Scientist: The target is a DNA-packaging protein from Paenibacillus.

Target sequence: MPLEDEVLDLIKQRMGLQEPVLDGLIKSYMDEIRQRILNYTRQQVVPTGLKYTWMNMTLDLLKVREYNRPEVAALLGAEAVEVKIGDTSVKLGASPSFTADVIVTGYAADLRRYRRMGWQG

Starting minibinder: SELRRMIEERLTPRQRALGERLLRAFEKAFREAGGMSPEIRQALRKIYEAFREAVEAGGDLDALFSIMIQLKILMKRARQ

Predicted structure:
């Protein structure tokens, strides 16, 4: 099974999802995280040793950007009690890439183990 | 100091309540920062700057909620 499919399945398991209704949204966030992992590690594909790291980074991004969806609010658990569920069509003032950059920064120790030495910048 | 003033003087009551919760959470996080990895400390500083910018831009509730969630996620990782 391709690693991307494994990560999607793991994310859906954590969210309690069996139907494909959110697969497109989840894959979009997985791709955003994938690009950041590849940029950091200088790899051509996400290493299999980063399967759960990729899953966790994507779940973190979903929590920050989609907290008002019932499926994500359930994922937040006890933390979600205070989270407002309502109209969130207004975007966060900081750029969307900022959130993913903070997530990458916080996982850098995990990612660094898989970093290739670059031969040109 | 200046950020606390902006929260107290510029924000609506609901925005101010959330901003004050965030300030207390950041103060606690920074007191604990010496025990954090450099990567976590850097991420914490980035989230704090986003908080400052959100308050300066008028304290949008969705922005402040997103910042709170991101801070809680980071602190959970820091304790592991």
């Amino acid at each position: 099974m391709p690693l991307e499919d494994e990560v999607l399945d793991l994310i859906k398991q954590r969210m309690g999802l069996q139907e494909p209704v959110l697969d497109g949204l989840i894959k979009s966030y997985m791709d955003e995280i994938r690009q950041r992992i590849l940029n950091y590690t200088r790899q051509q594909v996400v290493p299999t040793g980063l399967k759960y790291t990729w899953m966790n980074m994507t779940l973190d991004l979903l929590k920050v950007r989609e907290y008002n969806r019932p499926e994500v609010a359930a994922l937040l658990g006890a933390e979600a009690v205070e989270v407002k569920i309502g109209d969130t069509s207004v975007k966060l003032g900081a750029s969307p890439s900022f959130t993913a950059d903070v997530i990458v920064t916080g996982y850098a120790a995990d990612l660094r183990r898989y970093r290739r030495m670059g031969w040109q910048g | 100091s200046e950020l606390r003033r902006m929260i107290e003087e510029r924000l609506t009551p609901r925005q101010r309540a959330l901003g004050e919760r965030l300030l207390r959470a950041f103060e606690k996080a920074f007191r604990e920062a010496g025990g954090m990895s450099p990567e976590i400390r850097q991420a914490l500083r980035k989230i704090y700057e986003a908080f400052r910018e959100a308050v300066e831009a008028g304290g949008d509730l969705d922005a402040l909620f997103s910042i709170m969630i991101q801070l809680k996620i980071l602190m959970k990782r820091a304790r592991q």

All structures and outcomes here are computed predictions, not laboratory measurements.

What does E39→Y/S66→Q do for the binder?

Colleague: It is predicted to improve binding and becomes the working design. On helix 3, Y39 trades a salt bridge with target R112 for broader packing across A108, A109 and R112. On helix 4, serine only grazes target V64, whereas the longer Q66 rests against V64 and Y67. Either mutation could be responsible.

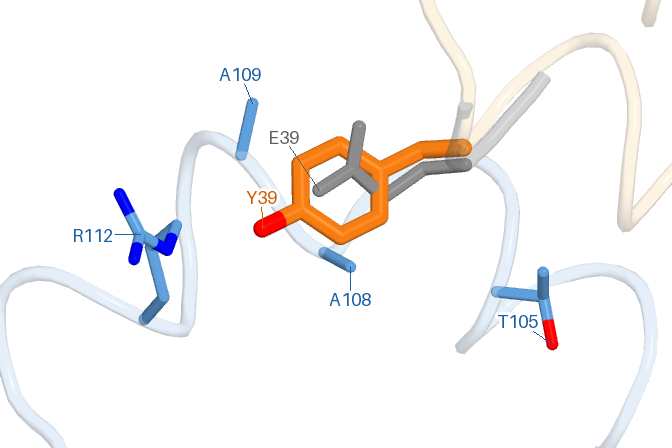
E39→Y, with the old side chain gray, the new one orange and target T105, A108, A109 and R112 blue. These views use one predicted model apiece and draw its polar contacts as dashes; the discussion ignores those that don't recur across predictions.

Scientist: And Q70→L, on helix 4?

Colleague: Predicted binding improves, so L70 is carried forward. Glutamine's hydrogen bond to the backbone of target T99 disappears, while leucine stays against V64 and V102. A nonpolar side chain probably suits those valines better than a partly buried amide.

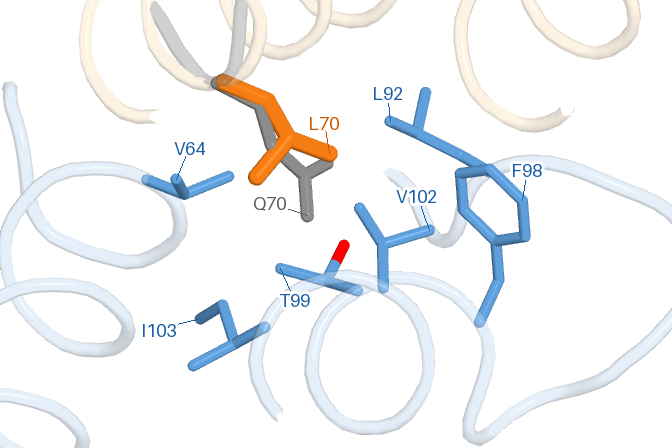
Q70→L among target V64, F98, T99 and V102.

Scientist: What about K46→L, on helix 3?

Colleague: Binding is predicted to stay about the same, and K46 remains. Both side chains contact target V102, but leucine cannot make lysine's hydrogen bond to T105. That bond appears dispensable.

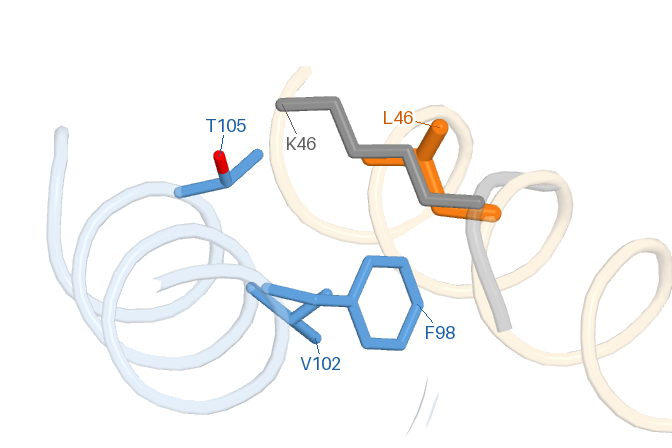
K46→L beside target F98, V102 and T105.

Scientist: How does Y39→D/D62→F fare?

Colleague: This candidate is predicted to impair binding and is set aside. D39 forms a salt bridge with target R112 but covers less of the surrounding surface. On helix 4, F62 still touches target T88 but lacks aspartate's hydrogen bond to Y67. Both losses may contribute.

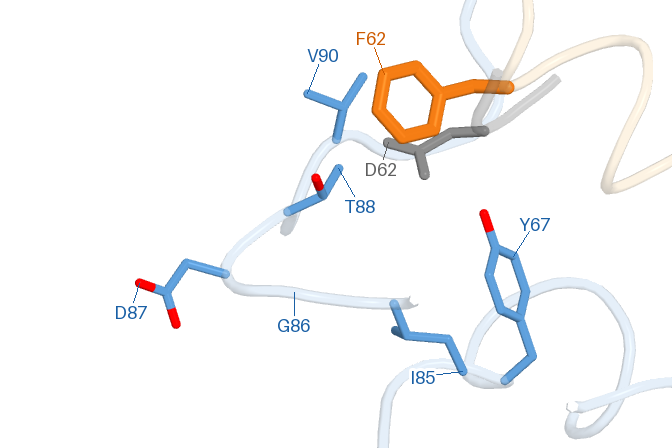
D62→F near target Y67, D87, T88 and V90.

Scientist: What happens with M68→K/L70→R, both on helix 4?

Colleague: They are predicted to impair binding severely. Beforehand, M68 only brushes target E82 and V83, while L70 sits against V64 and V102. Afterwards, the binder cannot be placed reliably, so its contacts are unknown. Burying arginine's charge between valines is a plausible cause, though K68 may share the blame.

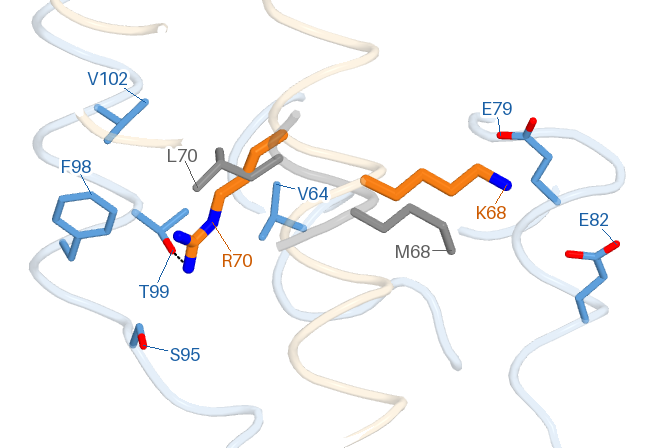
M68→K/L70→R with target V64, E82, T99 and V102.

Scientist: And E53→D/F65→N?

Colleague: That pair is predicted to improve binding, giving a new working design. Position 53, on helix 3, has no lasting target contact either way. On helix 4, F65 lies against target loop residues E82, V83 and I85. N65 instead contacts target Y67 and V81, hydrogen bonding to Y67 and the E82 backbone. A small amide may fit these loops better, although its effect isn't isolated. The gain comes despite binder Y39 losing its packing.

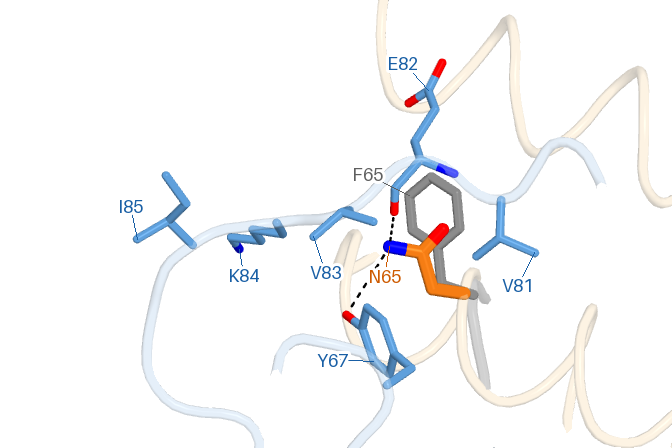
F65→N among target Y67, V81, E82, V83 and I85.

Scientist: What does Q66→N do?

Colleague: It is predicted to impair binding sharply. Q66 touches target V64 and Y67 and hydrogen bonds to the V90 backbone. N66, one carbon shorter, contacts target V64 and bonds to its backbone, losing Y67 and V90. The amide apparently needs glutamine's reach.

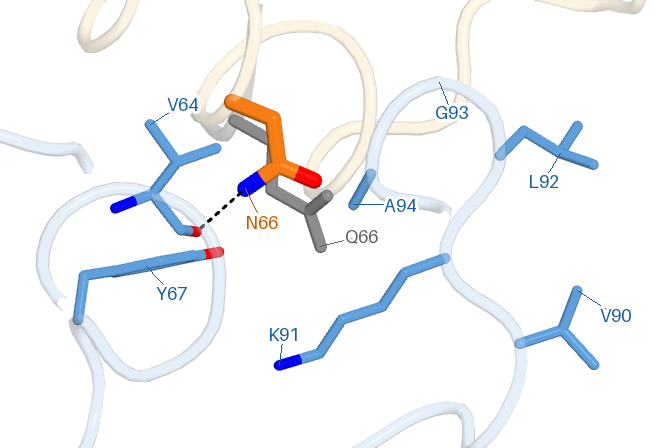
Q66→N beside target V64, Y67, V90 and L92.

Scientist: How about L61→Y, early in helix 4?

Colleague: Predicted binding is impaired, so leucine stays. L61 leans on target K84, whereas tyrosine merely skims E82. Lysine's long carbon chain offers a nonpolar surface, which leucine seems better shaped to use here.

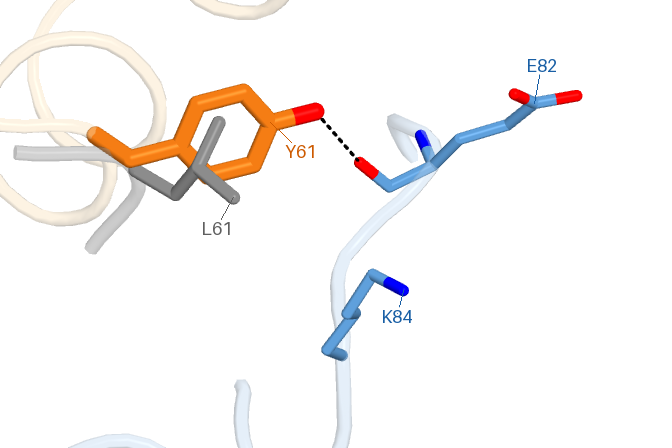
L61→Y near target E82 and K84.

Scientist: And D62→E/Q66→G?

Colleague: Together they are predicted to impair binding greatly. E62 loses aspartate's hydrogen bond to target Y67. G66 gives up glutamine's packing and its bond to target V90, leaving only glancing contact with V64 and L92. Glycine's flexibility may also destabilize the binder's helix.

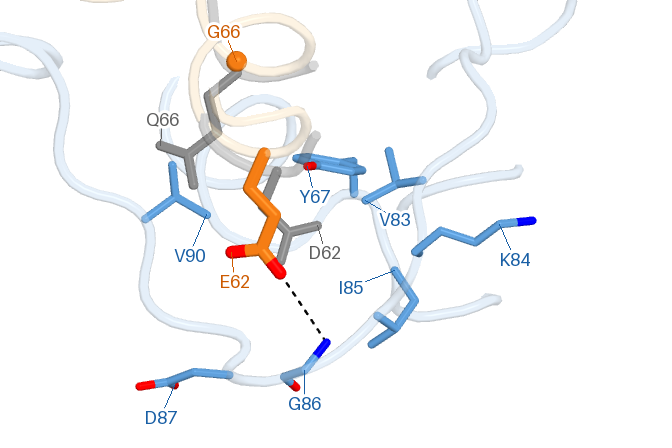
D62→E/Q66→G with target Y67, K84, D87 and V90.

Scientist: What comes of A50→T/I69→G?

Colleague: A large impairment of binding is predicted. On helix 3, T50 loosens alanine's contact with target F98. On helix 4, I69 nestles among target K63, V64, Y67, L76 and V81, while glycine scarcely reaches V64. Emptying that largely nonpolar pocket is probably the greater cost, though the pair doesn't prove it.

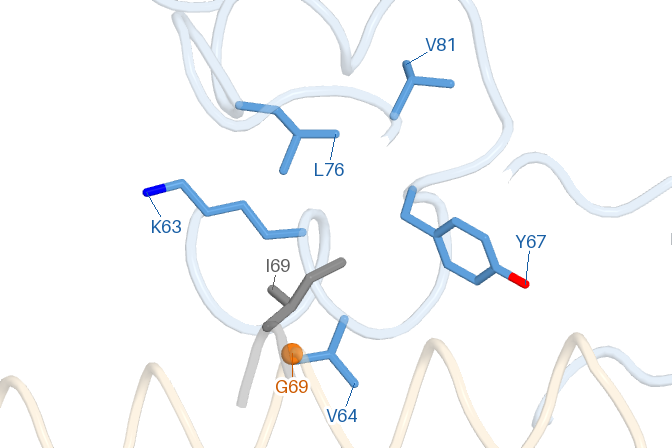
I69→G among target K63, V64, Y67, L76 and V81.

Scientist: What about R10→N/L64→F, on helices 1 and 4?

Colleague: They leave predicted binding essentially unchanged and aren't adopted. Neither binder position holds a steady contact with the target before or after, which probably explains the tolerance.

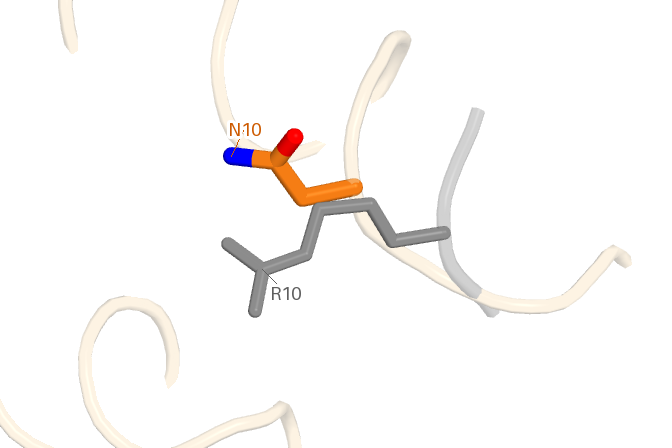
R10→N, with no target residue near enough to draw.

Scientist: How does Q66→Y compare with the working design?

Colleague: It is predicted to impair binding badly. Tyrosine contacts target V64, L92 and T99 and hydrogen bonds to T99, but abandons glutamine's links to Y67 and the V90 backbone. Target Y67 also loses its bond from binder D62 and its packing with binder N65. The new contacts seem a poor exchange for that network.

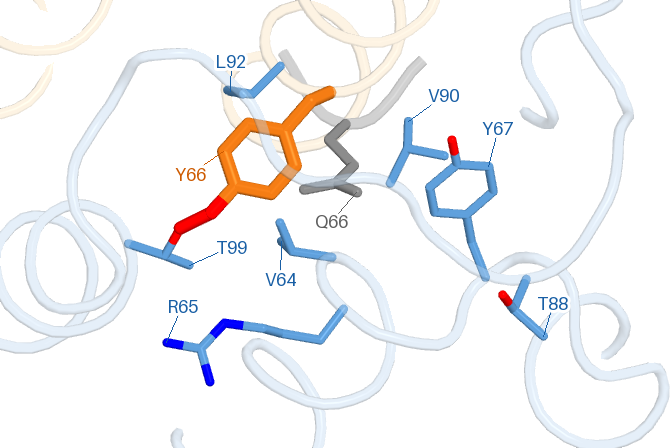
Q66→Y beside target V64, Y67, V90, L92 and T99.

Scientist: And I47→F/I73→D?

Colleague: Predicted binding is heavily impaired, and the binder shifts on the target. On helix 3, F47 retains isoleucine's contact with target V102. On helix 4, I73 lies against target D60 and K63, whereas aspartate forms a salt bridge with K63 but brings a like charge close to D60. Repulsion, the ring's bulk or both could explain the result.

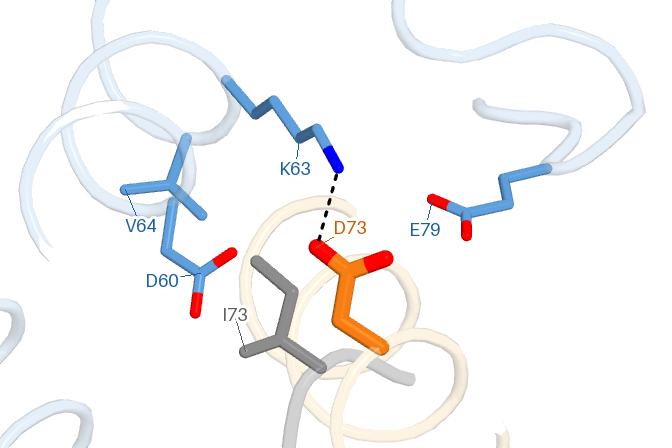
I73→D near target D60, K63, V64 and E79.

Scientist: What is the outcome for I69→D/R77→H?

Colleague: This candidate is predicted to impair binding drastically, with no trustworthy placement of the binder. It puts a charge where I69 fills the nonpolar pocket. It also removes R77, late in helix 4, which contacts target G106 and Y107, bonds to the G106 backbone and pairs with D110. Two anchors are probably lost at once.

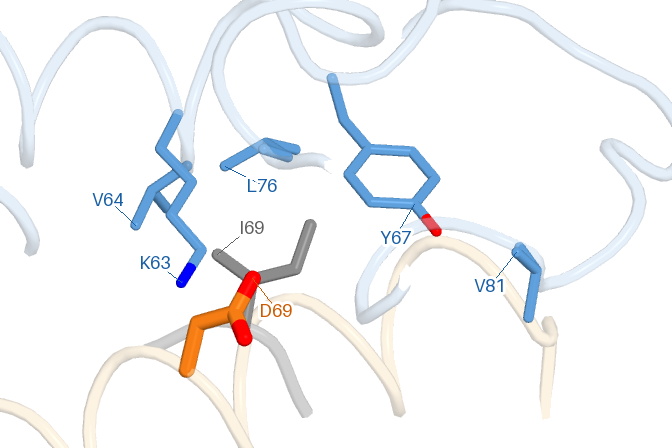
I69→D with target K63, V64, Y67, L76 and V81.

Scientist: What does D62→E do alone?

Colleague: It is predicted to impair binding. Glutamate keeps the hydrogen bond to target Y67 and adds packing there, but binder Q66 loses its contact with Y67, and binder K46 parts from target F98. The extra carbon may disturb the neighbouring fit, so preserving the bond seems insufficient.

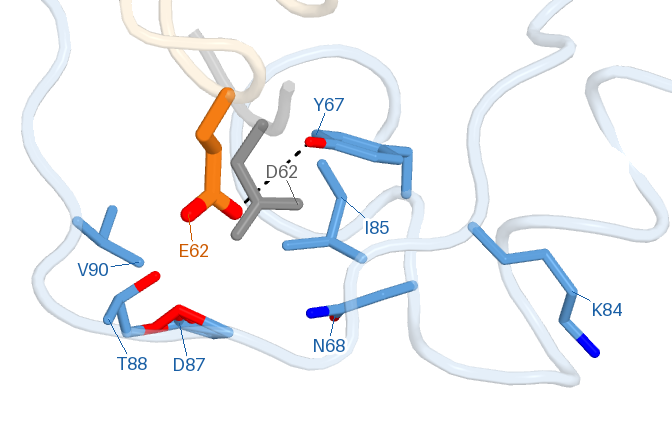
D62→E beside target Y67, K84, T88 and V90.

Scientist: Where does L61→E/R77→H stand?

Colleague: The pair is predicted to impair binding severely. E61 gives up leucine's packing against target K84 and only grazes K84 and Y67. H77 stays against target G106 and Y107 and hydrogen bonds to D60 and Y107, but loses arginine's salt bridge with D110 and its bond to the G106 backbone. The shorter, mostly uncharged histidine may be a poor substitute, though either mutation could account for the drop.

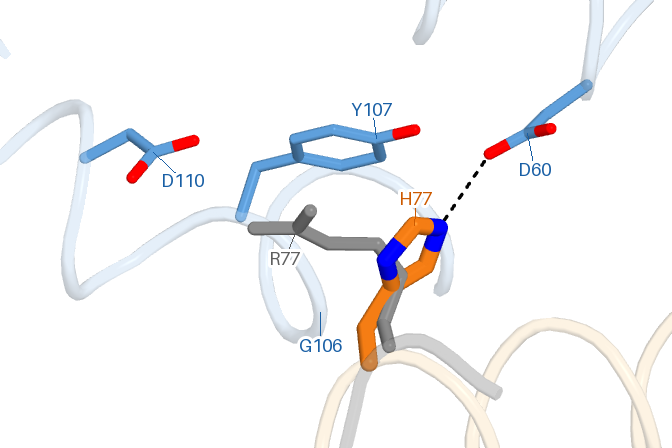
R77→H among target D60, G106, Y107 and D110.

Scientist: And D62→Y/N65→R?

Colleague: These mutations are predicted to impair binding. Both new side chains touch target Y67, and arginine gains a salt bridge with target D87. However, both hydrogen bonds to Y67 vanish, as does the one to the target's E82 backbone. Short polar groups appear to suit this spot better.

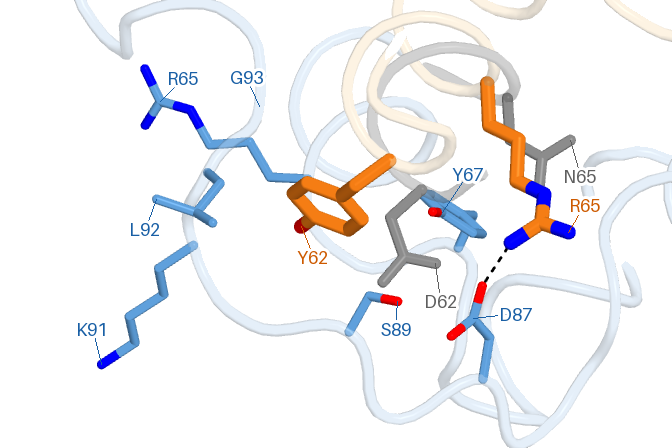
D62→Y/N65→R near target Y67, D87, S89 and K91.

Scientist: How does Y39→K/L70→Y turn out?

Colleague: Binding is predicted to be strongly impaired. Binder position 39 hardly meets the target with either residue. Y70 keeps leucine's contacts with target V64, T99 and V102 and adds a hydrogen bond to T99, but loses F98, while binder I73 separates from target K63. The ring may be too bulky, though the new lysine could contribute.

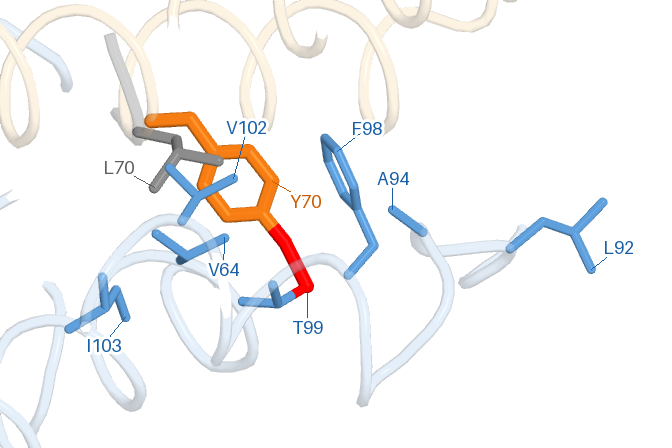
L70→Y among target V64, F98, T99 and V102.

Scientist: What about I47→Y?

Colleague: It is predicted to impair binding substantially. Like isoleucine, tyrosine touches target V102, but the binder moves, with K46 leaving target F98 and L70 leaving target T99. The candidate containing F47 also shifts, suggesting that an aromatic ring here pushes the partners out of alignment.

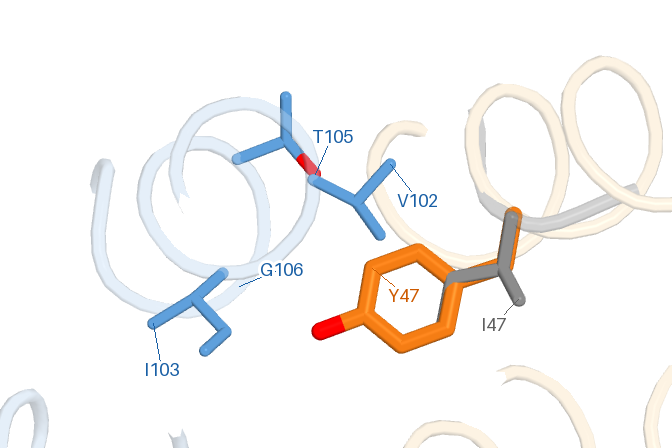
I47→Y, with the old binder overlaid on the new pose, beside target V102, I103, T105 and G106.

Scientist: Which design comes out best overall?

Colleague: The working design carrying E39→Y/E53→D/F65→N/S66→Q/Q70→L. These mutations together are predicted to improve binding greatly over the start, and the interface is modelled with confidence.

Final sequence: SELRRMIEERLTPRQRALGERLLRAFEKAFREAGGMSPYIRQALRKIYEAFRDAVEAGGDLDALNQIMILLKILMKRARQ

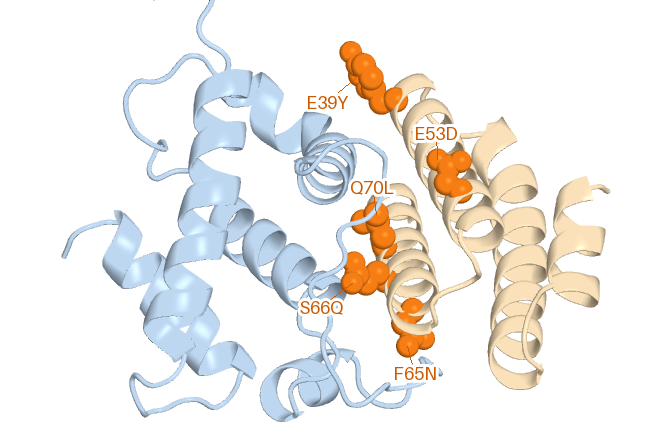
The final complex, with the target pale blue, the binder pale orange and side chains that differ from the start as orange spheres.

Scientist: What does this target want from a binder?

Colleague: The predictions favor an interface carried mainly by helix 4, with an aliphatic centre. Binder I69 fills the pocket around target V64, Y67 and L76, binder L70 meets target V64, F98 and V102, and binder I73 lies along target D60 and K63. From helix 3, I47 and A50 add compact contacts with target V102 and F98.

Around that centre, they favor polar side chains of particular lengths. Binder D62 and N65 hydrogen bond to target Y67, and binder Q66 reaches the target's V90 backbone. At the helix ends, L61 rests on target K84 and R77 pairs with target D110, although arginine's contribution is never isolated. Binder positions 10, 46 and 64 look more tolerant.

The predictions argue against charges or glycine in the nonpolar centre, aromatic rings at binder positions 47, 61, 66 and 70, and lengthening D62 or shortening Q66. An added hydrogen bond or salt bridge is not expected to help when it costs the surrounding fit.